Biochemist: The target is the bleomycin resistance protein from Bacillales, with this sequence: MKMIAAIPRFPVSLIQESILFYHKMGFEIVYSDSEYAILSMDKVEIHLFKWSETEGISKLVAQSCRIHVKKVEQFYEKYKDMNIIHPNGVLTRQNWGELDFTIIDLDNNAINFFQ

The starting design is an 87-residue minibinder: SSFEGLSKKEKEEILREREKRRMDILVENFEYFLEKNPGNPKLAEEFYEALIERAERQIKNSPGEDKKFYEKKKKKLIEYFEKYKKQ

A model of the two together, with the target as the first chain:
Amino acid sequence: MKMIAAIPRFPVSLIQESILFYHKMGFEIVYSDSEYAILSMDKVEIHLFKWSETEGISKLVAQSCRIHVKKVEQFYEKYKDMNIIHPNGVLTRQNWGELDFTIIDLDNNAINFFQ
Amino acid sequence: SSFEGLSKKEKEEILREREKRRMDILVENFEYFLEKNPGNPKLAEEFYEALIERAERQIKNSPGEDKKFYEKKKKKLIEYFEKYKKQ
Repeated sequence: MKMIAAIPRFPVSLIQESILFYHKMGFEIVYSDSEYAILSMDKVEIHLFKWSETEGISKLVAQSCRIHVKKVEQFYEKYKDMNIIHPNGVLTRQNWGELDFTIIDLDNNAINFFQ
Repeated sequence: SSFEGLSKKEKEEILREREKRRMDILVENFEYFLEKNPGNPKLAEEFYEALIERAERQIKNSPGEDKKFYEKKKKKLIEYFEKYKKQ
């Protein structure tokens, strides 16, 4: 028995808008329709699914994941001027030694990039 | 420090600013998509139509300065897509 990967799935109000968001971050569109999308960059996949109400999405706890990256500072430099950095998630050396930052998408889902 | 402690007016202001941030991001990312995908006019048109619909909805539902903000964004979307179609 062998696990292969973990794939985050994020609820979004409109698939097409979120595709534009993640495409600008460097994700490629593997598959999309009005209800679902599969995005990839390197060995990382993210899935998007449409949630039936925008208000319901805002009342649900935001989904999050961490992505382990190399050269986290270069990712931060790419993203810092895109207006996507979480206000409390600028590039920071944490007490436990990790260097990380956090982006927030159009539906309040969060990705913590760390090294 | 809690969202439960915010007045109705404060909550409404936060939501308006979040929507304006969303529109800014979407308009910029649409331009980027068009630059990177000159050979995909069908998908480009799908994004264009979705973004125009959002902008028009915000124009209809927004007073004063917010209406002007969304009108400017709609104008940019049209300009970007017209330039793209000429390619």

How does it sit on the target?

Structural biologist: Structures and outcomes here are computed, not measured, and reflect how a prediction model judges each variant's interface. Two binder helices lie against a target helix. The binder's Leu26, Asn29, Phe33, Phe47 and Leu51 surround target Leu20, while its Tyr32 rests on target His23 and Lys24, and its Arg54 forms a salt bridge with target Glu17. Binder Arg21 and Arg22 hydrogen-bond to the target's loop backbone at Asn83 and Leu106, respectively.

Biochemist: What happens in the first trial, F33N?

Structural biologist: It is predicted to be severely damaging. The binder's Phe33 lies against target Leu20 and His23, and with asparagine there the binder cannot be placed reliably. A small polar amide probably cannot replace the ring's broad nonpolar surface. The starting design remains the running best.

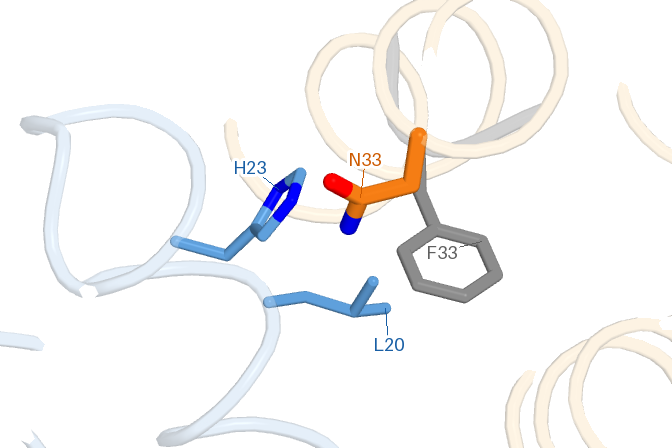
F33N laid onto the earlier design's pose near target Leu20 and His23, with the old side chain gray, the new one orange and target residues blue. In every panel, a dashed line is a polar contact in that particular model; only those that persist from model to model count as bonds in the text.

Biochemist: What about N40M, in the binder's loop?

Structural biologist: That change is predicted to be advantageous, and it joins the running best. Neither asparagine nor methionine keeps a consistent contact with the target, so the contacts don't explain the gain.

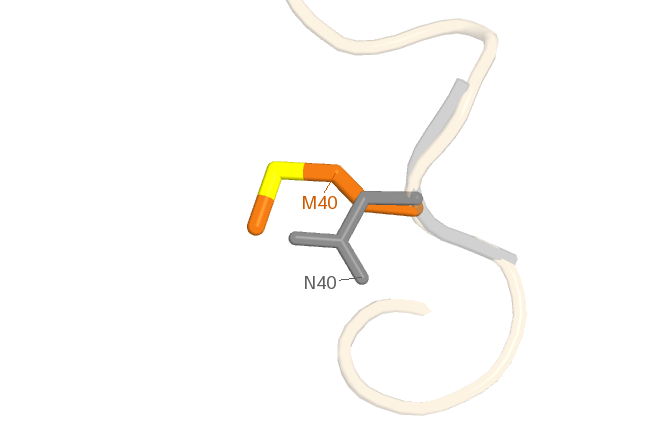
N40M, with no target residue close enough to be drawn.

Biochemist: How does E46N fare in the second helix?

Structural biologist: It is predicted to be damaging. Binder Glu46 hydrogen-bonds to target Gln16, whereas asparagine only grazes it. Losing that bond may be the cost, and Glu46 stays.

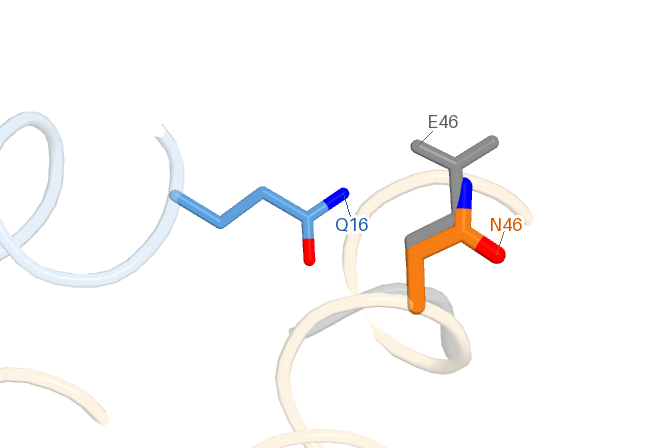
E46N beside target Gln16.

Biochemist: And N37L, back in the loop?

Structural biologist: The prediction is that it is severely damaging. Binder Asn37 only brushes target His23. Leucine settles against that histidine, but the binder's Phe33 loses its own contact with it. Leucine may therefore disrupt a more useful interaction, and new contacts from binder Arg21 and Leu26 don't make up the difference.

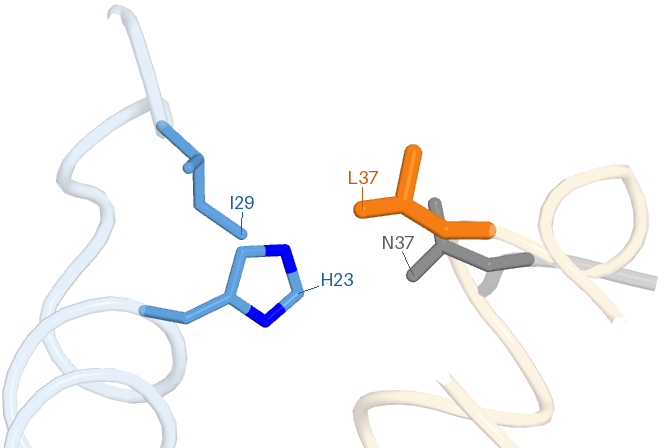
N37L with target His23 and Ile29.

Biochemist: What does N37D do at the same position?

Structural biologist: Aspartate is predicted to be damaging, though less so than leucine. Like asparagine, it hardly reaches target His23, so it perhaps adds a charge without gaining a partner for it. Neither change is kept.

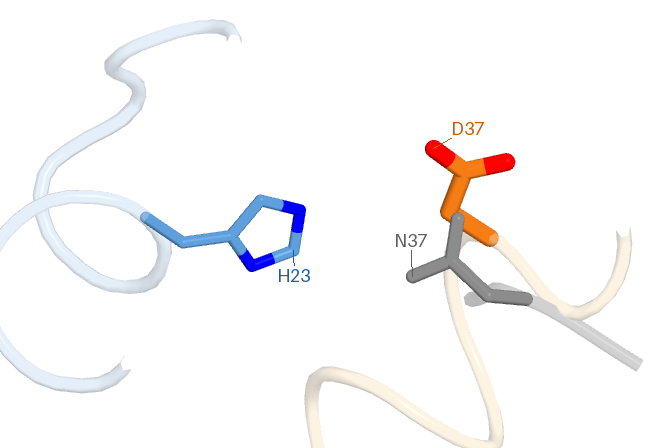
N37D beside target His23.

Biochemist: How does F47L compare with the running best?

Structural biologist: It is predicted to be tolerated, with no real gain, so it isn't carried forward. Leucine covers target Gln16, Ile19 and Leu20 as phenylalanine does, suggesting that this patch doesn't need an aromatic ring. Other contacts shift both ways: for example, binder Lys36 reaches target His23, while binder Asn29 loses its hydrogen bond to the backbone of target Leu20.

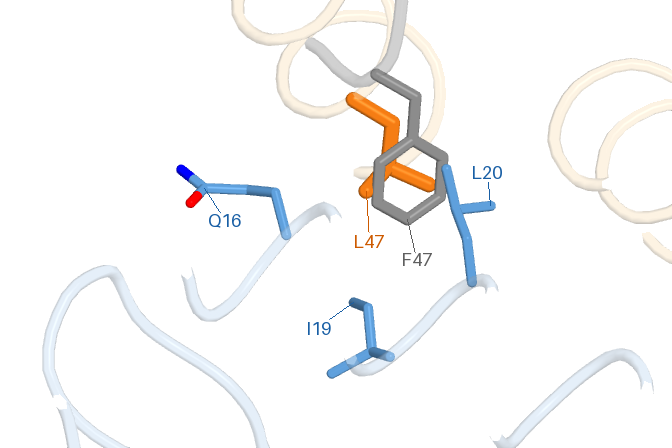
F47L against target Gln16, Ile19 and Leu20.

Biochemist: What about R18M, in the first helix?

Structural biologist: This one is predicted to be damaging, and the binder keeps Arg18. Neither side chain has a lasting contact with the target, which leaves the loss unexplained.

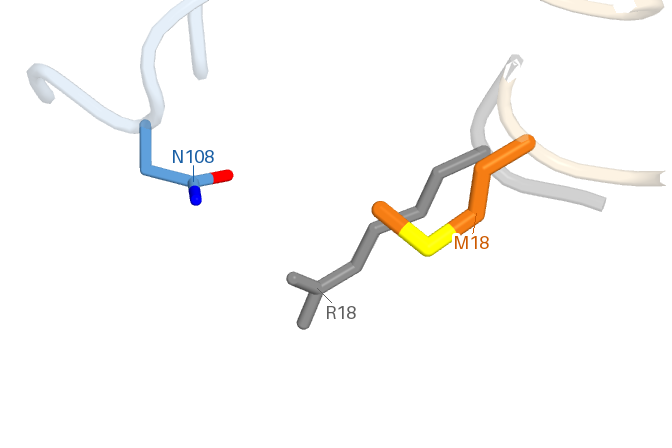
R18M with target Asn108.

Biochemist: What comes of F47Y?

Structural biologist: Tyrosine is predicted to be severely damaging. Where binder Phe47 fits against target Gln16, Ile19 and Leu20, one extra hydroxyl leaves the complex without a dependable modelled arrangement. I would infer that this largely nonpolar spot lacks either room or a hydrogen-bond partner for it.

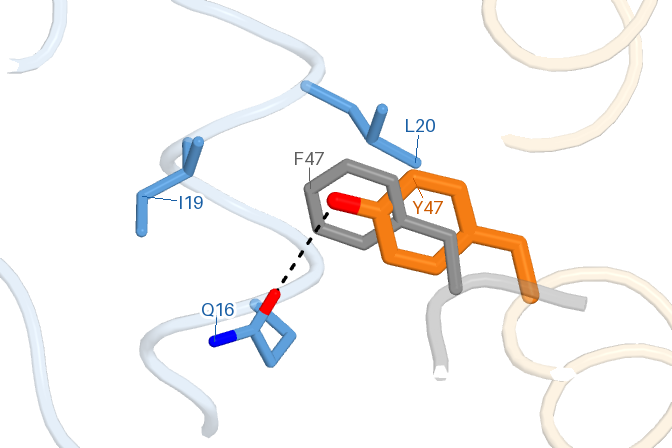
F47Y with target Gln16, Ile19 and Leu20.

Biochemist: And F47M?

Structural biologist: It is predicted to be advantageous, making N40M/F47M the running best. Methionine touches the same target residues as phenylalanine, while binder Leu26 and Phe30 now reach target Leu20, and binder Lys36 meets target His23. A flexible, unbranched nonpolar chain may let the neighboring helix settle more snugly.

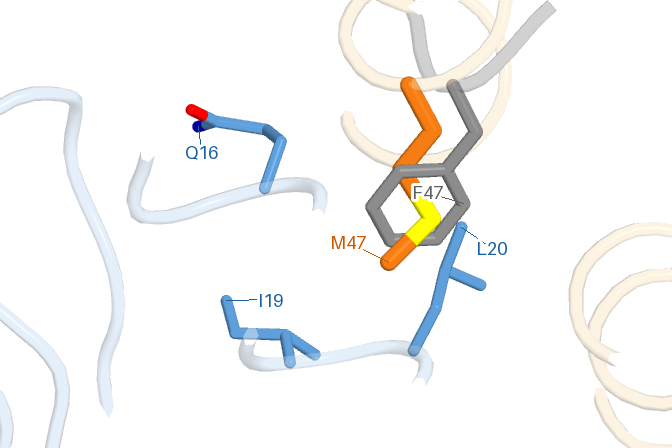
F47M against target Gln16, Ile19 and Leu20.

Biochemist: On that design, how does F33L do?

Structural biologist: The change is predicted to be severely damaging. Leucine still touches target Leu20 and His23, so the local contacts don't explain the drop. Farther off, binder Arg21 loses its bond to the backbone of target Asn83, and binder Arg22 loses a salt bridge it makes with target Glu17 in the running best. Taken with F33N, this suggests that the ring's size or shape matters beyond being nonpolar.

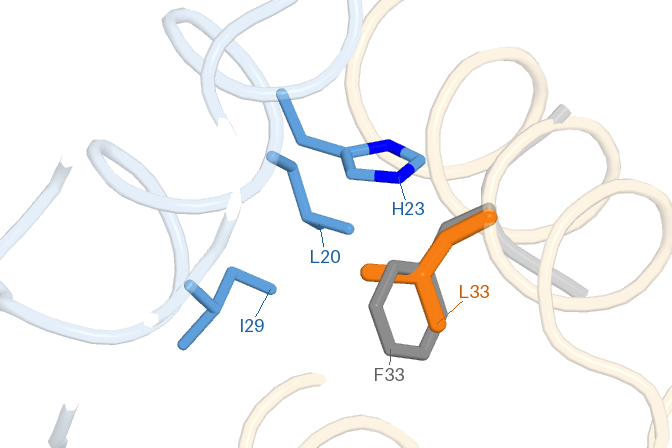
F33L with target Leu20, His23 and Ile29.

Biochemist: What is the outcome for E46S?

Structural biologist: Serine is predicted to be tolerated, but it brings no benefit and isn't adopted. In this running best, binder Glu46 only skims target Gln16. Serine hydrogen-bonds to it, while binder Leu26 slips off target Leu20, and those effects may cancel. Since serine is smaller than asparagine, length alone is unlikely to explain E46N.

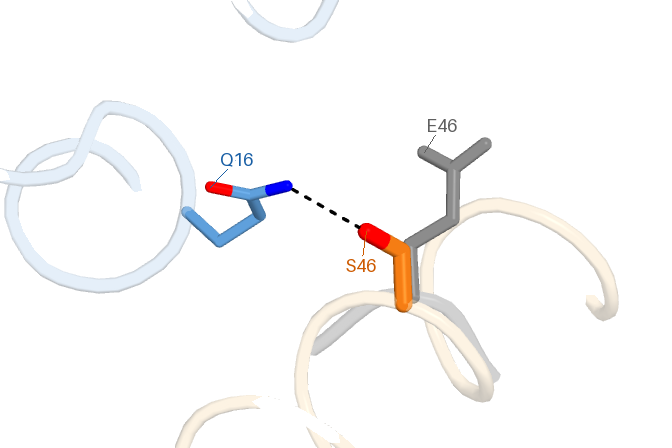
E46S beside target Gln16.

Biochemist: How about I25Y?

Structural biologist: It too is predicted to be tolerated, leaving the running best as it is. Binder Ile25 leans on target Leu106, whereas tyrosine reaches target Phe21 and Ile84. That new packing may be offset by losses elsewhere: binder Arg21's backbone bond to target Asn83, Arg22's salt bridge and Leu26's contact with target Leu20.

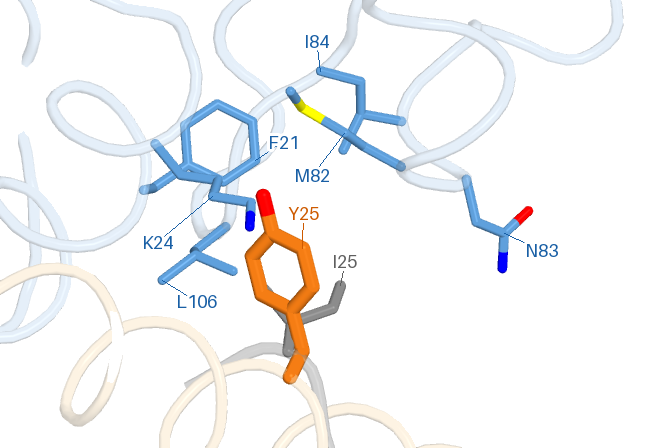
I25Y among target Phe21, Lys24, Met82, Asn83, Ile84 and Leu106.

Biochemist: What does R54Q do?

Structural biologist: It is predicted to be damaging. Binder Arg54 lies along target Glu17 and pairs with its negative charge, while the shorter, neutral glutamine scarcely meets it. Reach and charge probably both count, and the arginine stays.

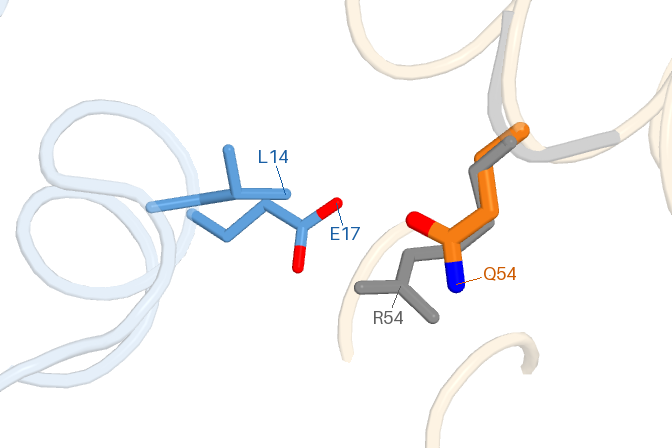
R54Q with target Leu14 and Glu17.

Biochemist: And R22Y?

Structural biologist: That trial is predicted to be neutral, so the binder retains Arg22. Tyrosine still rests on target Leu106, but gives up arginine's hydrogen bond to that backbone and its salt bridge with target Glu17. Those polar links appear dispensable, although a new contact between binder Leu51 and target Leu20 may compensate.

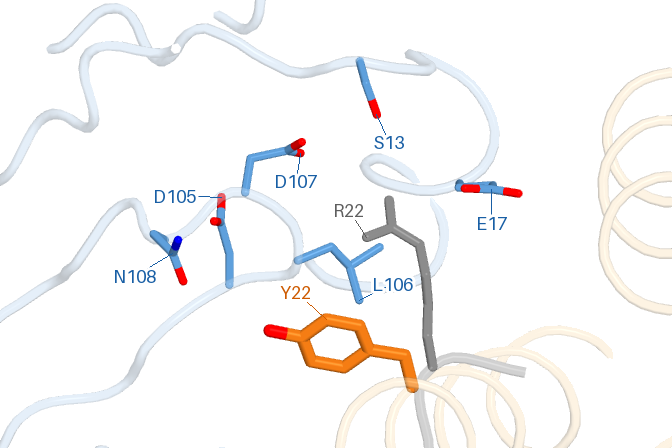
R22Y near target Glu17, Asp105, Leu106, Asp107 and Asn108.

Biochemist: How does N37E turn out?

Structural biologist: Glutamate is predicted to be advantageous and enters the running best. By now binder Asn37 hydrogen-bonds to target His23, and glutamate keeps that bond while also lying against the histidine. Binder Leu51 gains contact with target Leu20, and binder Arg22 loses its salt bridge. Glutamate plausibly combines the reach aspartate lacks with the polar tip leucine lacks, though both of those trials precede F47M.

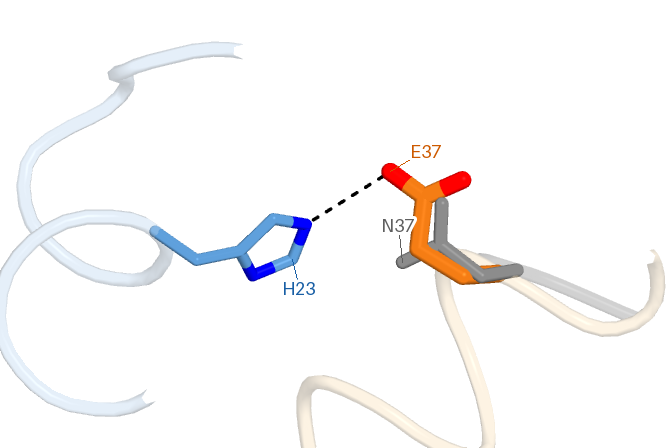
N37E beside target His23.

Biochemist: What happens with M47A?

Structural biologist: Alanine is predicted to be damaging, so methionine stays. The small side chain touches target Leu20 but no longer Gln16 or Ile19. Binder Leu26 also leaves target Leu20 and Leu106, and binder Asn29 loses its bond to the target backbone. Underfilling this spot seems to loosen the neighboring helix too.

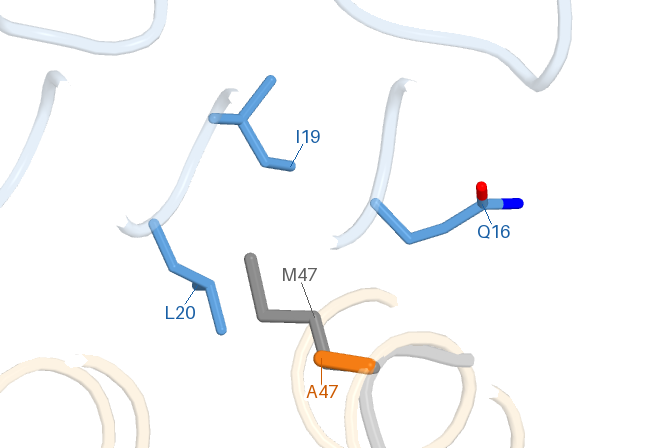
M47A with target Gln16, Ile19 and Leu20.

Biochemist: Which design is best overall?

Structural biologist: The one carrying N37E/N40M/F47M. Together these changes are predicted to be highly advantageous over the start, and the interface is modelled with confidence. Its sequence is: SSFEGLSKKEKEEILREREKRRMDILVENFEYFLEKEPGMPKLAEEMYEALIERAERQIKNSPGEDKKFYEKKKKKLIEYFEKYKKQ

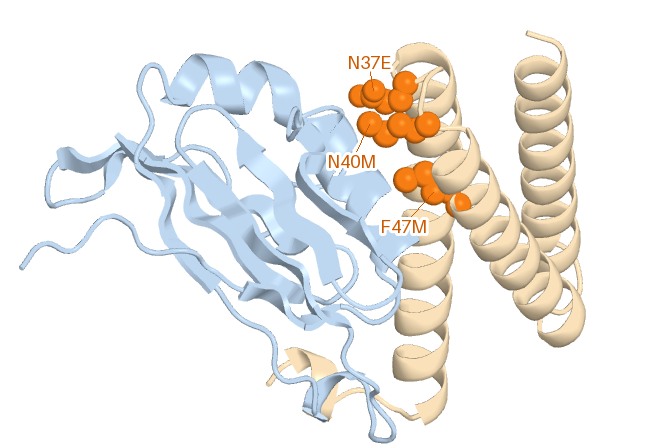
The whole final complex, with the target pale blue, the binder pale orange and the N37E/N40M/F47M side chains as orange spheres.

Biochemist: So what does this target want from a binder?

Structural biologist: The predictions favor a nonpolar cluster around target Leu20, built from binder Leu26, Phe30, Phe33, Met47 and Leu51. Position 33 does best with phenylalanine. Position 47 favors a sizeable nonpolar chain, with methionine ahead of leucine and phenylalanine.

Around that cluster, they favor long polar side chains: binder Glu37 for target His23, and binder Arg54 for target Glu17. Binder Arg21, Arg22 and Asn29 add hydrogen bonds to the target backbone, although position 22 accepts tyrosine, as does 25. Position 46 accepts glutamate or serine. Binder Met40 and Arg18 are favored for reasons the contacts don't reveal.

The changes to avoid most are asparagine or leucine at 33, tyrosine at 47 and leucine at 37. Alanine at 47, aspartate at 37, asparagine at 46, glutamine at 54 and methionine at 18 carry smaller but clear predicted costs.